Student: The target is an alpha-D-phosphohexomutase C-terminal domain-containing protein from Gammaproteobacteria: MIPGSIADLLANFPTSVATPEIHVAVKDSEKFSLIETLLETADFEDATLTTIDGLRVDFADGWGLVRASNTEPALTLRFEADSDESLENIKSAFRELLQEVKSDLNFE

The starting nanobody, numbered sequentially along its chain, is: QVQLQESGGGLVQAGGSLRLSCAASGSISDTDLAGWYRQAPGKQREFVAISVSGSKLYAGSVKGRFTISRDNAKNTVYLQMNSLEPEDTAVYYCNVLKNYEDYWGQGTQVTVSA

Computed backbone of the complex, before any changes:
């Protein structure tokens, strides 16, 4: 079943805000072990975790992703949320997670 | 501006329990990040627990023993602390991230005796 007009379909898509890809420099020799430790540490109760390629956490109002970069000695992060305020809250939760694993990890 | 006031700290023997409360002077929404941090003498403040959008994350040292919860109708955040150990001795601080600003309480002392 196709809804009314194409414009009606597009008008019903939710709006969201997202970060660009964020890079956190780490030693290349550490990047995969850091991901493994993040997977062991990330016990977000009542969120959906997907661990196929790094760690994705889906919250009620957005999601965050951290993974090892294929091309750089870095972790990469991406965030998306329903609002700028939700985005900052999800980013703050990931900062806490990263710092639990290694205290000097941070990002804007 | 939000003001936070912690209560429920005190002296307890190892193995005991305490429930901390953090009352906020303004409304907090389901999506505001709320959390607990602690600082022992001579140490840096450390993460204990956060609640964000119905989800919760705990520091490894407290998993299974501490539970964060909140009652947004009362603008209150709780930390239930079970199976307390002397190493949990610290000043416990409530934190709320609202409108892109961090708000902190004054702290409440928790002392766990052997």
């Amino acid at each position: 079943m196709i809804p009314g007009s194409i414009a009606d379909l597009l008008a019903n898509f939710p709006t969201s805000v997202a970060t660009p890809e964020i890079h956190v420099a780490v030693k290349d020799s550490e990047k995969f072990s850091l991901i493994e430790t993040l997977l062991e540490t990330a016990d977000f109760e009542d969120a959906t975790l997907t661990t196929i390629d790094g760690l994705r956490v889906d919250f009620a109002d957005g999601w965050g992703l951290v993974r090892a970069s294929n091309t750089e000695p870095a972790l990469t992060l991406r965030f998306e949320a329903d609002s700028d305020e939700s985005l900052e809250n999800i980013k703050s939760a990931f900062r806490e997670l990263l710092q639990e694993v290694k205290s000097d990890l941070n990002f804007e | 501006q939000v003001q936070l006031q912690e209560s429920g700290g005190g002296l307890v023997q190892a193995g005991g329990s305490l429930r901390l409360s953090c009352a906020a002077s303004g409304s907090i929404s389901d999506t505001d990040l709320a959390g607990w941090y602690r600082q022992a003498p001579g140490k840096q403040r450390e993460f204990v627990a956060i609640s964000v959008s119905g989800s919760k994350l705990y520091a490894g040292s407290v998993k299974g023993r501490f539970t964060i919860s909140r009652d947004n109708a009362k603008n209150t955040v709780y930390l239930q602390m079970n199976s307390l150990e002397p190493e949990d001795t610290a000043v416990y601080y409530c934190n709320v991230l609202k409108n892109y600003e961090d708000y902190w309480g004054q702290g409440t002392q928790v002392t766990v005796s052997a």

Tutor: All the structures and binding outcomes we discuss are computer predictions, not measurements.

Student: What happens with K56R, in the binder's CDR2?

Tutor: It ties with the starting design in silico, so that design remains our reference, the best so far. Arginine keeps lysine's backbone hydrogen bond to target Glu45, rests against that residue, and adds salt bridges to Glu45 and Asp46. A positive charge suits this acidic loop, yet the added contacts bring no predicted gain.

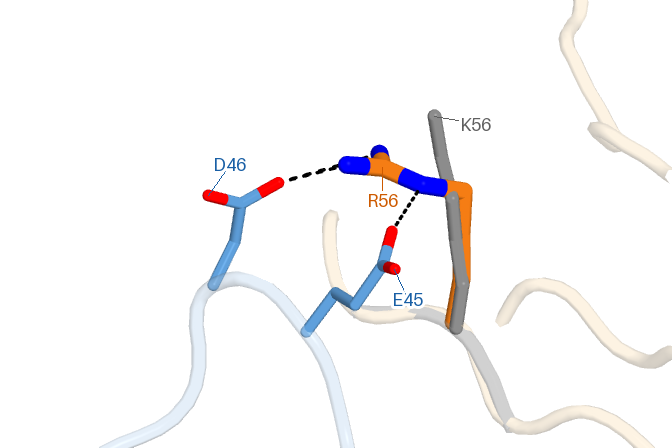
Close-up of K56R near target Glu45 and Asp46, with the old side chain gray, the new one orange and target residues blue. Here and below, any dashes link polar atoms that lie close in one sampled model; the text follows the consensus of the predictions, so the two can differ.

Student: What about I50F/S53T, both in CDR2?

Tutor: The pair underperforms badly in silico. In the reference, binder Ile50 lies against target Ala93 and Glu96, and binder Ser53 hydrogen-bonds to target Asp61. The variant has no reliable predicted pose. A bulky ring might crowd the helix, but either swap could be responsible.

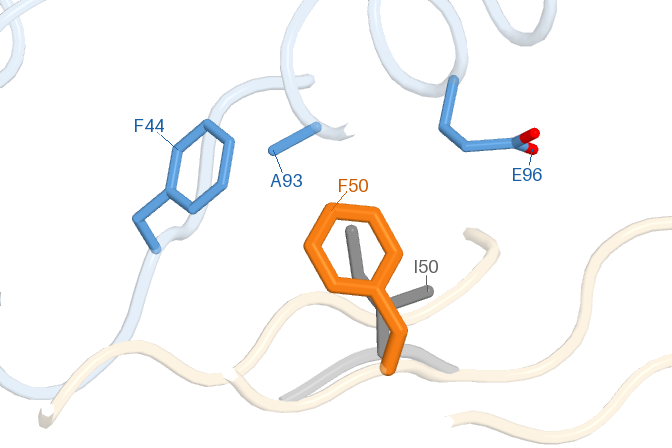
I50F laid onto the reference pose, with target Phe44, Ala93 and Glu96.

Student: And L57N, further along CDR2?

Tutor: It underperforms by a wide margin in silico. Binder Leu57 sits against target Phe44 and Leu97, a hydrophobic patch. With asparagine the binding mode becomes uncertain, plausibly because a polar amide is a poor substitute for leucine on that greasy surface.

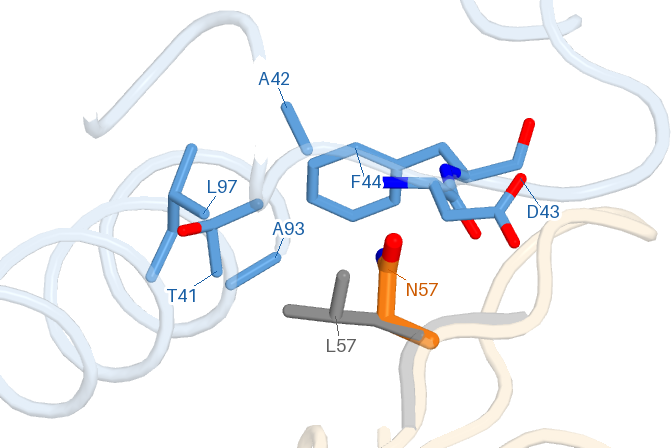
L57N laid onto the reference pose, with target residues including Phe44, Ala93 and Leu97.

Student: How does K56D fare?

Tutor: In silico it underperforms severely. Binder Lys56 pairs its backbone with target Glu45, which aspartate could do in principle, but no dependable pose emerges. Since lysine and arginine both work here, the likely trouble is a negative charge beside target Glu45 and Asp46.

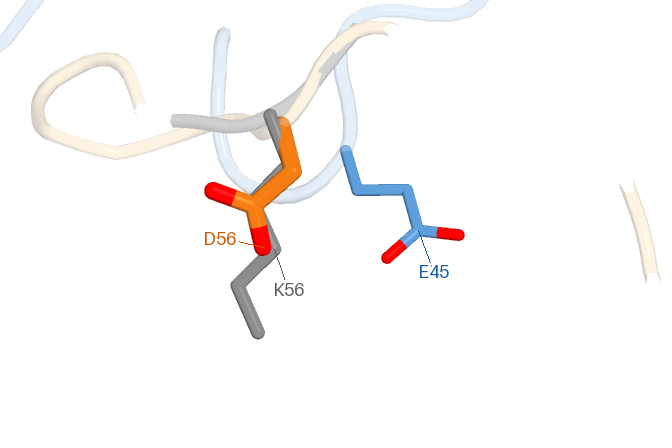
K56D laid onto the reference pose, beside target Glu45.

Student: What does T31L/G54K do, across CDR1 and CDR2?

Tutor: It underperforms in silico. Binder Thr31 touches target Asp61 and makes a backbone hydrogen bond to Asn89, while binder Gly54 only grazes target Glu45 and Asp46. Lysine might seem suited to those acids, but the variant's placement is uncertain, and the two swaps cannot be judged separately.

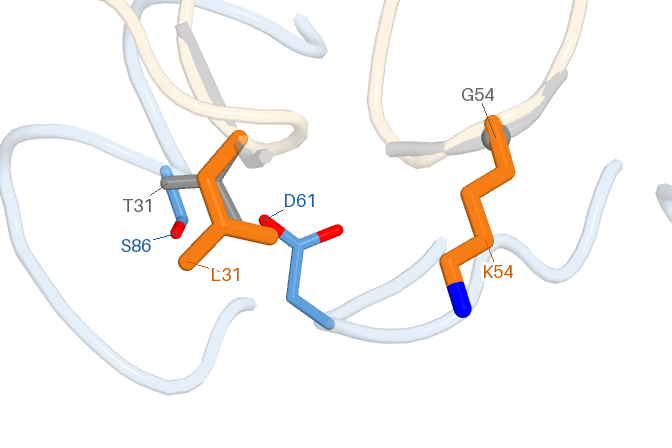
Close-up of T31L/G54K, with target Asp61 and Ser86.

Student: What comes of S53N/L57Y?

Tutor: This step underperforms heavily in silico. It alters both binder Ser53, the hydrogen-bond partner of target Asp61, and binder Leu57, which covers target Phe44 and Leu97. Both replacements are larger and may fit poorly, though without a trustworthy pose that is only a guess.

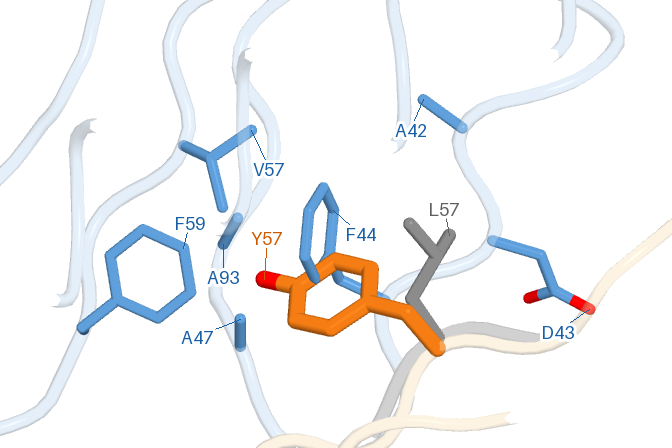
L57Y laid onto the reference pose, with target residues including Asp43, Phe44, Phe59 and Ala93.

Student: And L33V/Y100H, in CDR1 and CDR3?

Tutor: Together they underperform in silico. Binder Leu33 lies on target Asn89, Ser92 and Ala93. Binder Tyr100 spreads over target Asp84, Glu85 and Glu88, hydrogen-bonding to the Glu85 backbone. Both swaps shrink a side chain, perhaps sacrificing packing, but the new pose is too doubtful to tell.

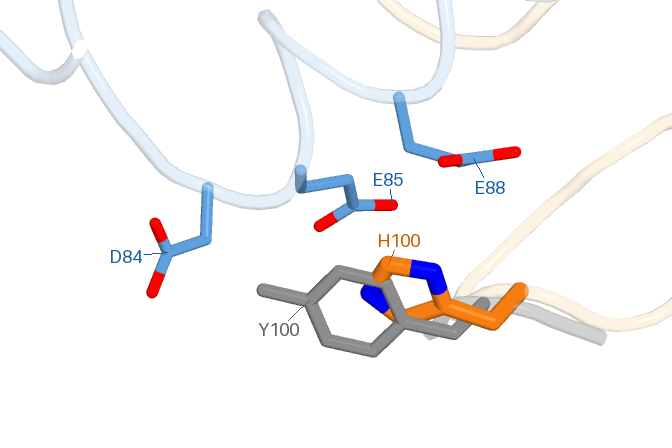
Close-up of Y100H, with target Asp84, Glu85 and Glu88.

Student: What about L97F, in the binder's CDR3?

Tutor: It underperforms sharply in silico. Binder Leu97 rests on target Asn89, and with phenylalanine the complex has no convincing arrangement. A broad, rigid, nonpolar ring probably suits this polar stretch of helix poorly.

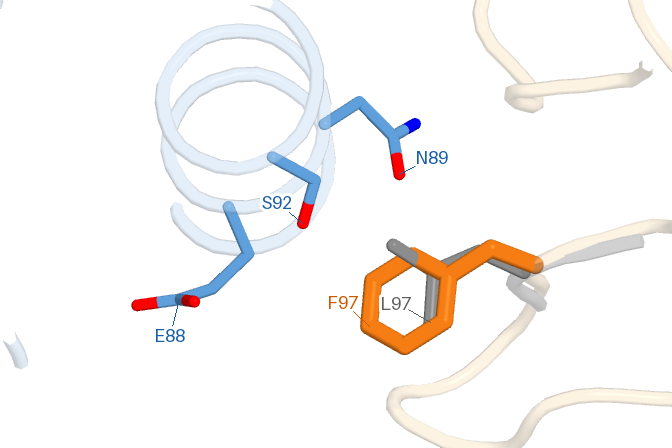
Close-up of L97F, with target Glu88, Asn89 and Ser92.

Student: How does S55A do, in CDR2?

Tutor: It outperforms the reference in silico and takes its place. Binder Ser55 touches target Phe59 and hydrogen-bonds to the Asp46 backbone. Alanine gives up that bond but keeps the ring contact, while binder Lys56 gains a salt bridge to target Asp46 and binder Tyr58 meets target Glu45. A small nonpolar group seems to suit the spot beside Phe59 better than a hydroxyl.

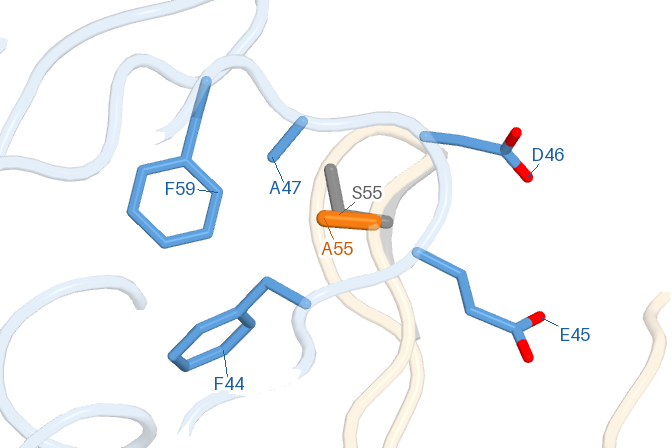
Close-up of S55A, with target Phe44, Glu45, Asp46, Ala47 and Phe59.

Student: With Ala55 carried forward, what does V52H/S53F do?

Tutor: The result underperforms drastically in silico. Binder Val52 nestles against target Phe59 and Asn89, and binder Ser53 bonds to target Asp61. Phenylalanine cannot make that hydrogen bond, and the rings may overfill the space. No credible pose is available to show which matters.

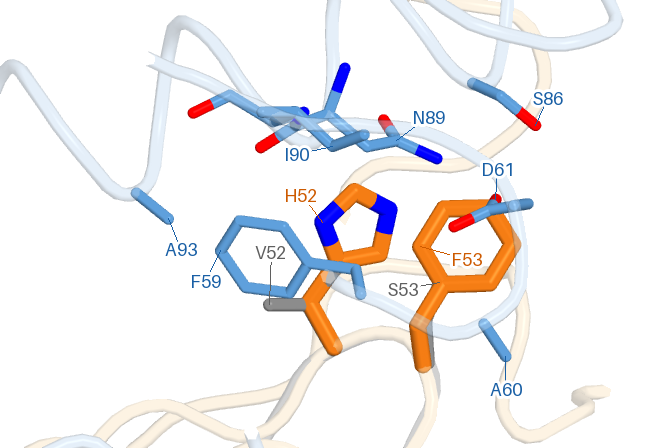
V52H/S53F laid onto the reference pose, with target residues including Phe59, Asp61, Asn89 and Ile90.

Student: And A55Q?

Tutor: Glutamine underperforms greatly in silico. Binder Ala55 sits against target Phe59, and the longer polar side chain leaves the pose unresolved. With alanine ahead of serine and glutamine far behind, this looks like a tight, mostly nonpolar niche.

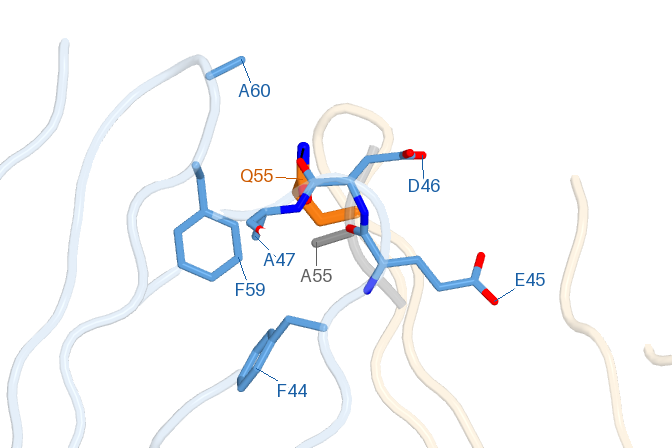
Close-up of A55Q, with target residues including Phe44, Asp46, Ala47 and Phe59.

Student: What does K56R do on the Ala55 background?

Tutor: It comes out level in silico, so lysine stays. Binder Lys56 already has the backbone bond to target Glu45 and a salt bridge to Asp46. Arginine keeps both and adds packing and a salt bridge with Glu45. Apparently either positive side chain is enough.

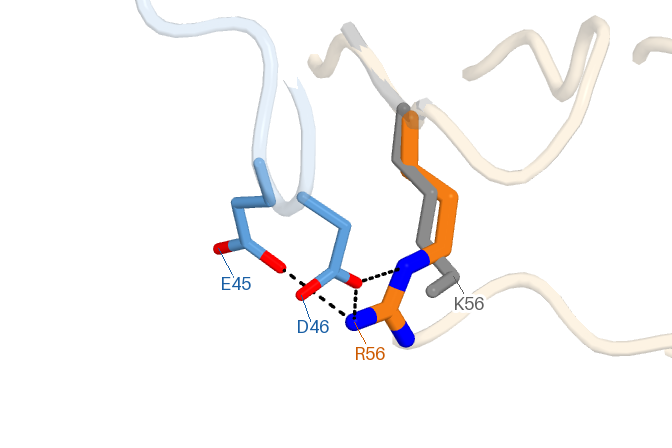
Close-up of K56R, with target Glu45 and Asp46.

Student: What about T31S, in CDR1?

Tutor: It matches the reference in silico and is not kept. Serine preserves the backbone hydrogen bond to target Asn89 but loses threonine's contact with target Asp61, suggesting that this contact contributes little.

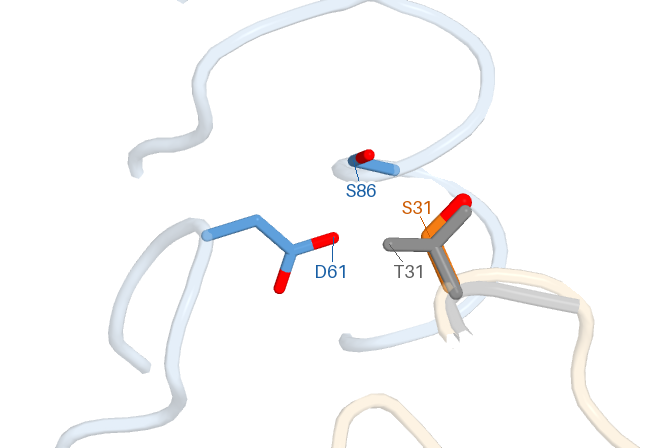
Close-up of T31S, with target Asp61 and Ser86.

Student: How does D32N/L97R fare, in CDR1 and CDR3?

Tutor: It strongly outperforms in silico and becomes the reference. Binder Asp32 sits near the like-charged target Glu85, and neutral asparagine removes that likely repulsion while only brushing the surface. Where binder Leu97 merely touches target Asn89, arginine hydrogen-bonds to Asn89, Ser92 and the Glu88 backbone.

Elsewhere, binder Tyr58 pairs backbones with target Asp43 and binder Leu57 reaches target Ala93, while binder Thr31 loses its contacts and Leu33 leaves target Ser92. Both swaps make the binder less negative against an acidic target, but this step cannot divide the credit.

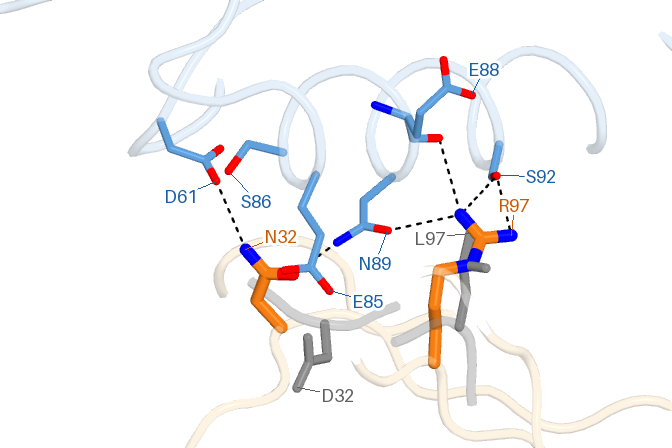
Close-up of D32N/L97R, with target residues including Glu85, Glu88, Asn89 and Ser92.

Student: From there, what happens with L57G?

Tutor: In silico it underperforms dramatically. Binder Leu57 now covers target Phe44 and Ala93, whereas glycine scarcely reaches Asp43 and Phe44. Binder Tyr58 also loses its backbone bond to target Asp43, and binder Arg97 its bond to target Glu88. As with asparagine, leaving the patch without hydrophobic cover appears costly.

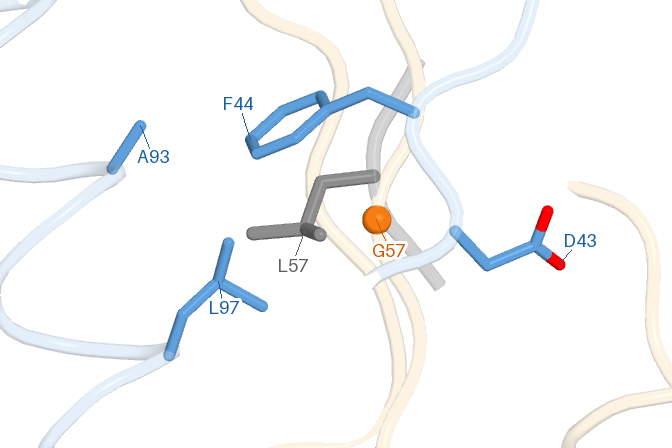
Close-up of L57G, with target Asp43, Phe44, Ala93 and Leu97.

Student: And R97Q?

Tutor: That swap underperforms in silico. Glutamine keeps the hydrogen bond to target Ser92 but loses arginine's bonds to Glu88 and Asn89. Binder Thr31 regains its old contacts, while Tyr58 lets go of target Asp43. Because binder Asn32 stays, arginine itself evidently contributes, probably through its reach and charge.

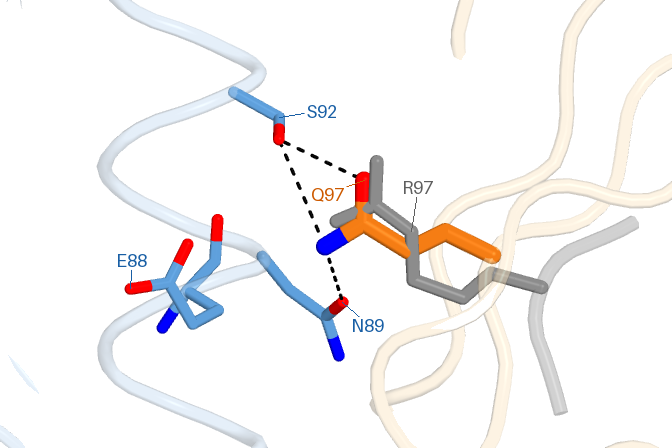
Close-up of R97Q, with target Glu88, Asn89 and Ser92.

Student: What comes of G54Y/R97M?

Tutor: The combination underperforms by a long way in silico, with no well-defined pose. Methionine cannot reproduce binder Arg97's hydrogen bonds to target Glu88, Asn89 and Ser92. Tyrosine adds bulk where binder Gly54 just skims target Asp46, and may strain the loop. Either could be at fault.

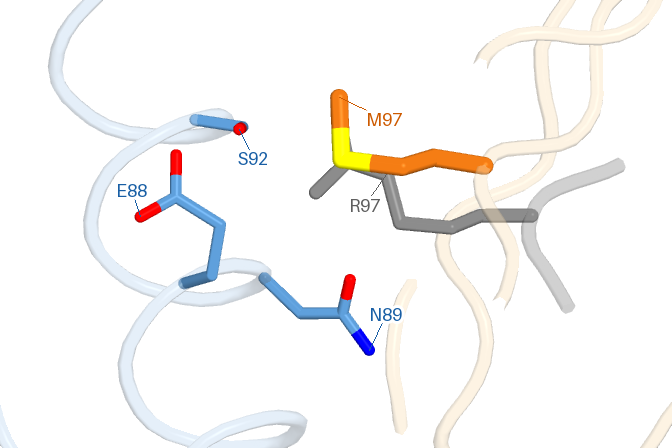
Close-up of R97M, with target Glu88, Asn89 and Ser92.

Student: How about L57Y/Y58R, in CDR2?

Tutor: It underperforms in silico. Binder Tyr57 keeps leucine's contact with target Phe44, leaves Ala93, spreads onto Ala42, Asp43, Glu96 and Leu97, and hydrogen-bonds to Glu100. Binder Arg58 trades tyrosine's packing on target Asp43 and Glu45 for salt bridges, and the backbone bond to Asp43 disappears. Binder Lys56 also loses its salt bridge to target Asp46. Those losses may outweigh the gains, but the contacts alone do not settle it.

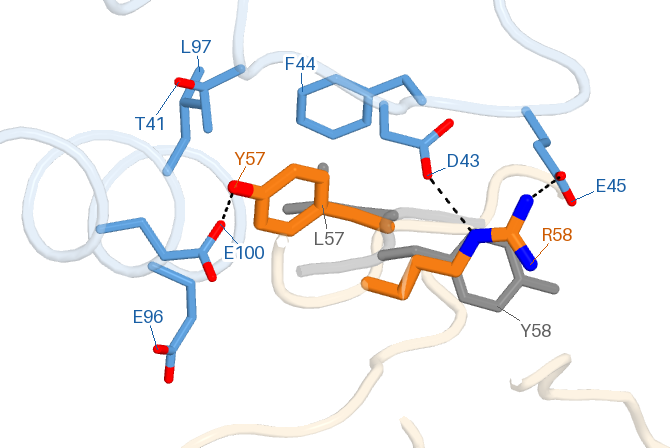
Close-up of L57Y/Y58R, with target residues including Asp43, Phe44, Glu45, Leu97 and Glu100.

Student: What does A59N do, in CDR2?

Tutor: It outperforms in silico, giving a new reference. Binder Ala59 hardly reaches target Glu100, while the longer, polar asparagine lies against it. Binder Ser53 gains a backbone bond to target Ala60, binder Ala55 meets target Ala47, and binder Tyr100 contacts target Glu88. The benefit may come partly from this wider settling.

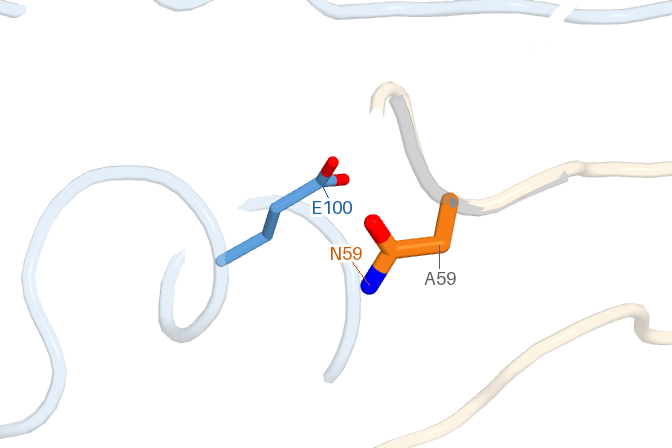
Close-up of A59N, with target Glu100.

Student: Which design is best overall?

Tutor: The one carrying D32N/S55A/A59N/L97R, which far outperforms the start in silico and has a confidently predicted interface.

Its sequence is: QVQLQESGGGLVQAGGSLRLSCAASGSISDTNLAGWYRQAPGKQREFVAISVSGAKLYNGSVKGRFTISRDNAKNTVYLQMNSLEPEDTAVYYCNVRKNYEDYWGQGTQVTVSA

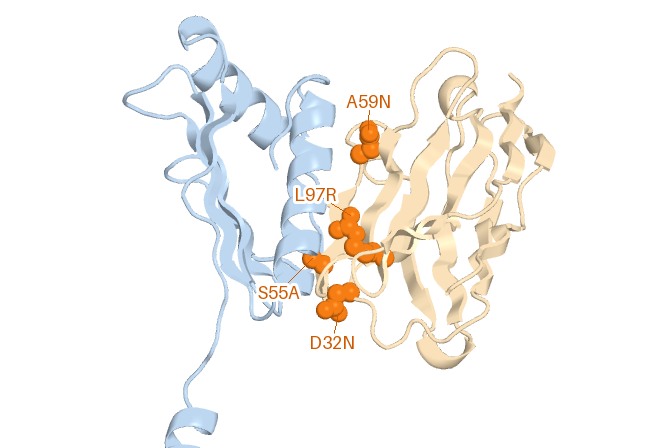
The whole final complex, with the target pale blue, the binder pale orange and the side chains that differ from the start as orange spheres.

Student: So what does this target want from a binder?

Tutor: The predictions favor a snug hydrophobic center, supplied largely by CDR2. Binder Leu57 covers target Phe44 and Ala93, while Val52 and the small Ala55 sit against target Phe59. Beside them, binder Lys56 and Tyr58 pair backbones with target Glu45 and Asp43, and binder Ser53 bonds to target Ala60 and Asp61. Binder Tyr37, Phe47 and Ile50 gather around target Glu96, and binder Tyr100 lies across target Asp84, Glu85 and Glu88.

Around that center, they favor positive or neutral polar side chains on the binder: lysine or arginine at 56, arginine at 97 near target Ser92, and asparagine at 59 against target Glu100. Asparagine at 32 fits that pattern, though it never appears without another change.

They disfavor aspartate at binder position 56, glycine or asparagine at 57, glutamine at 55 and phenylalanine at 97. Larger residues at 50, 52, 53 and 54 also look risky, although that evidence comes only from paired swaps. Extra salt bridges alone do not guarantee better predicted binding.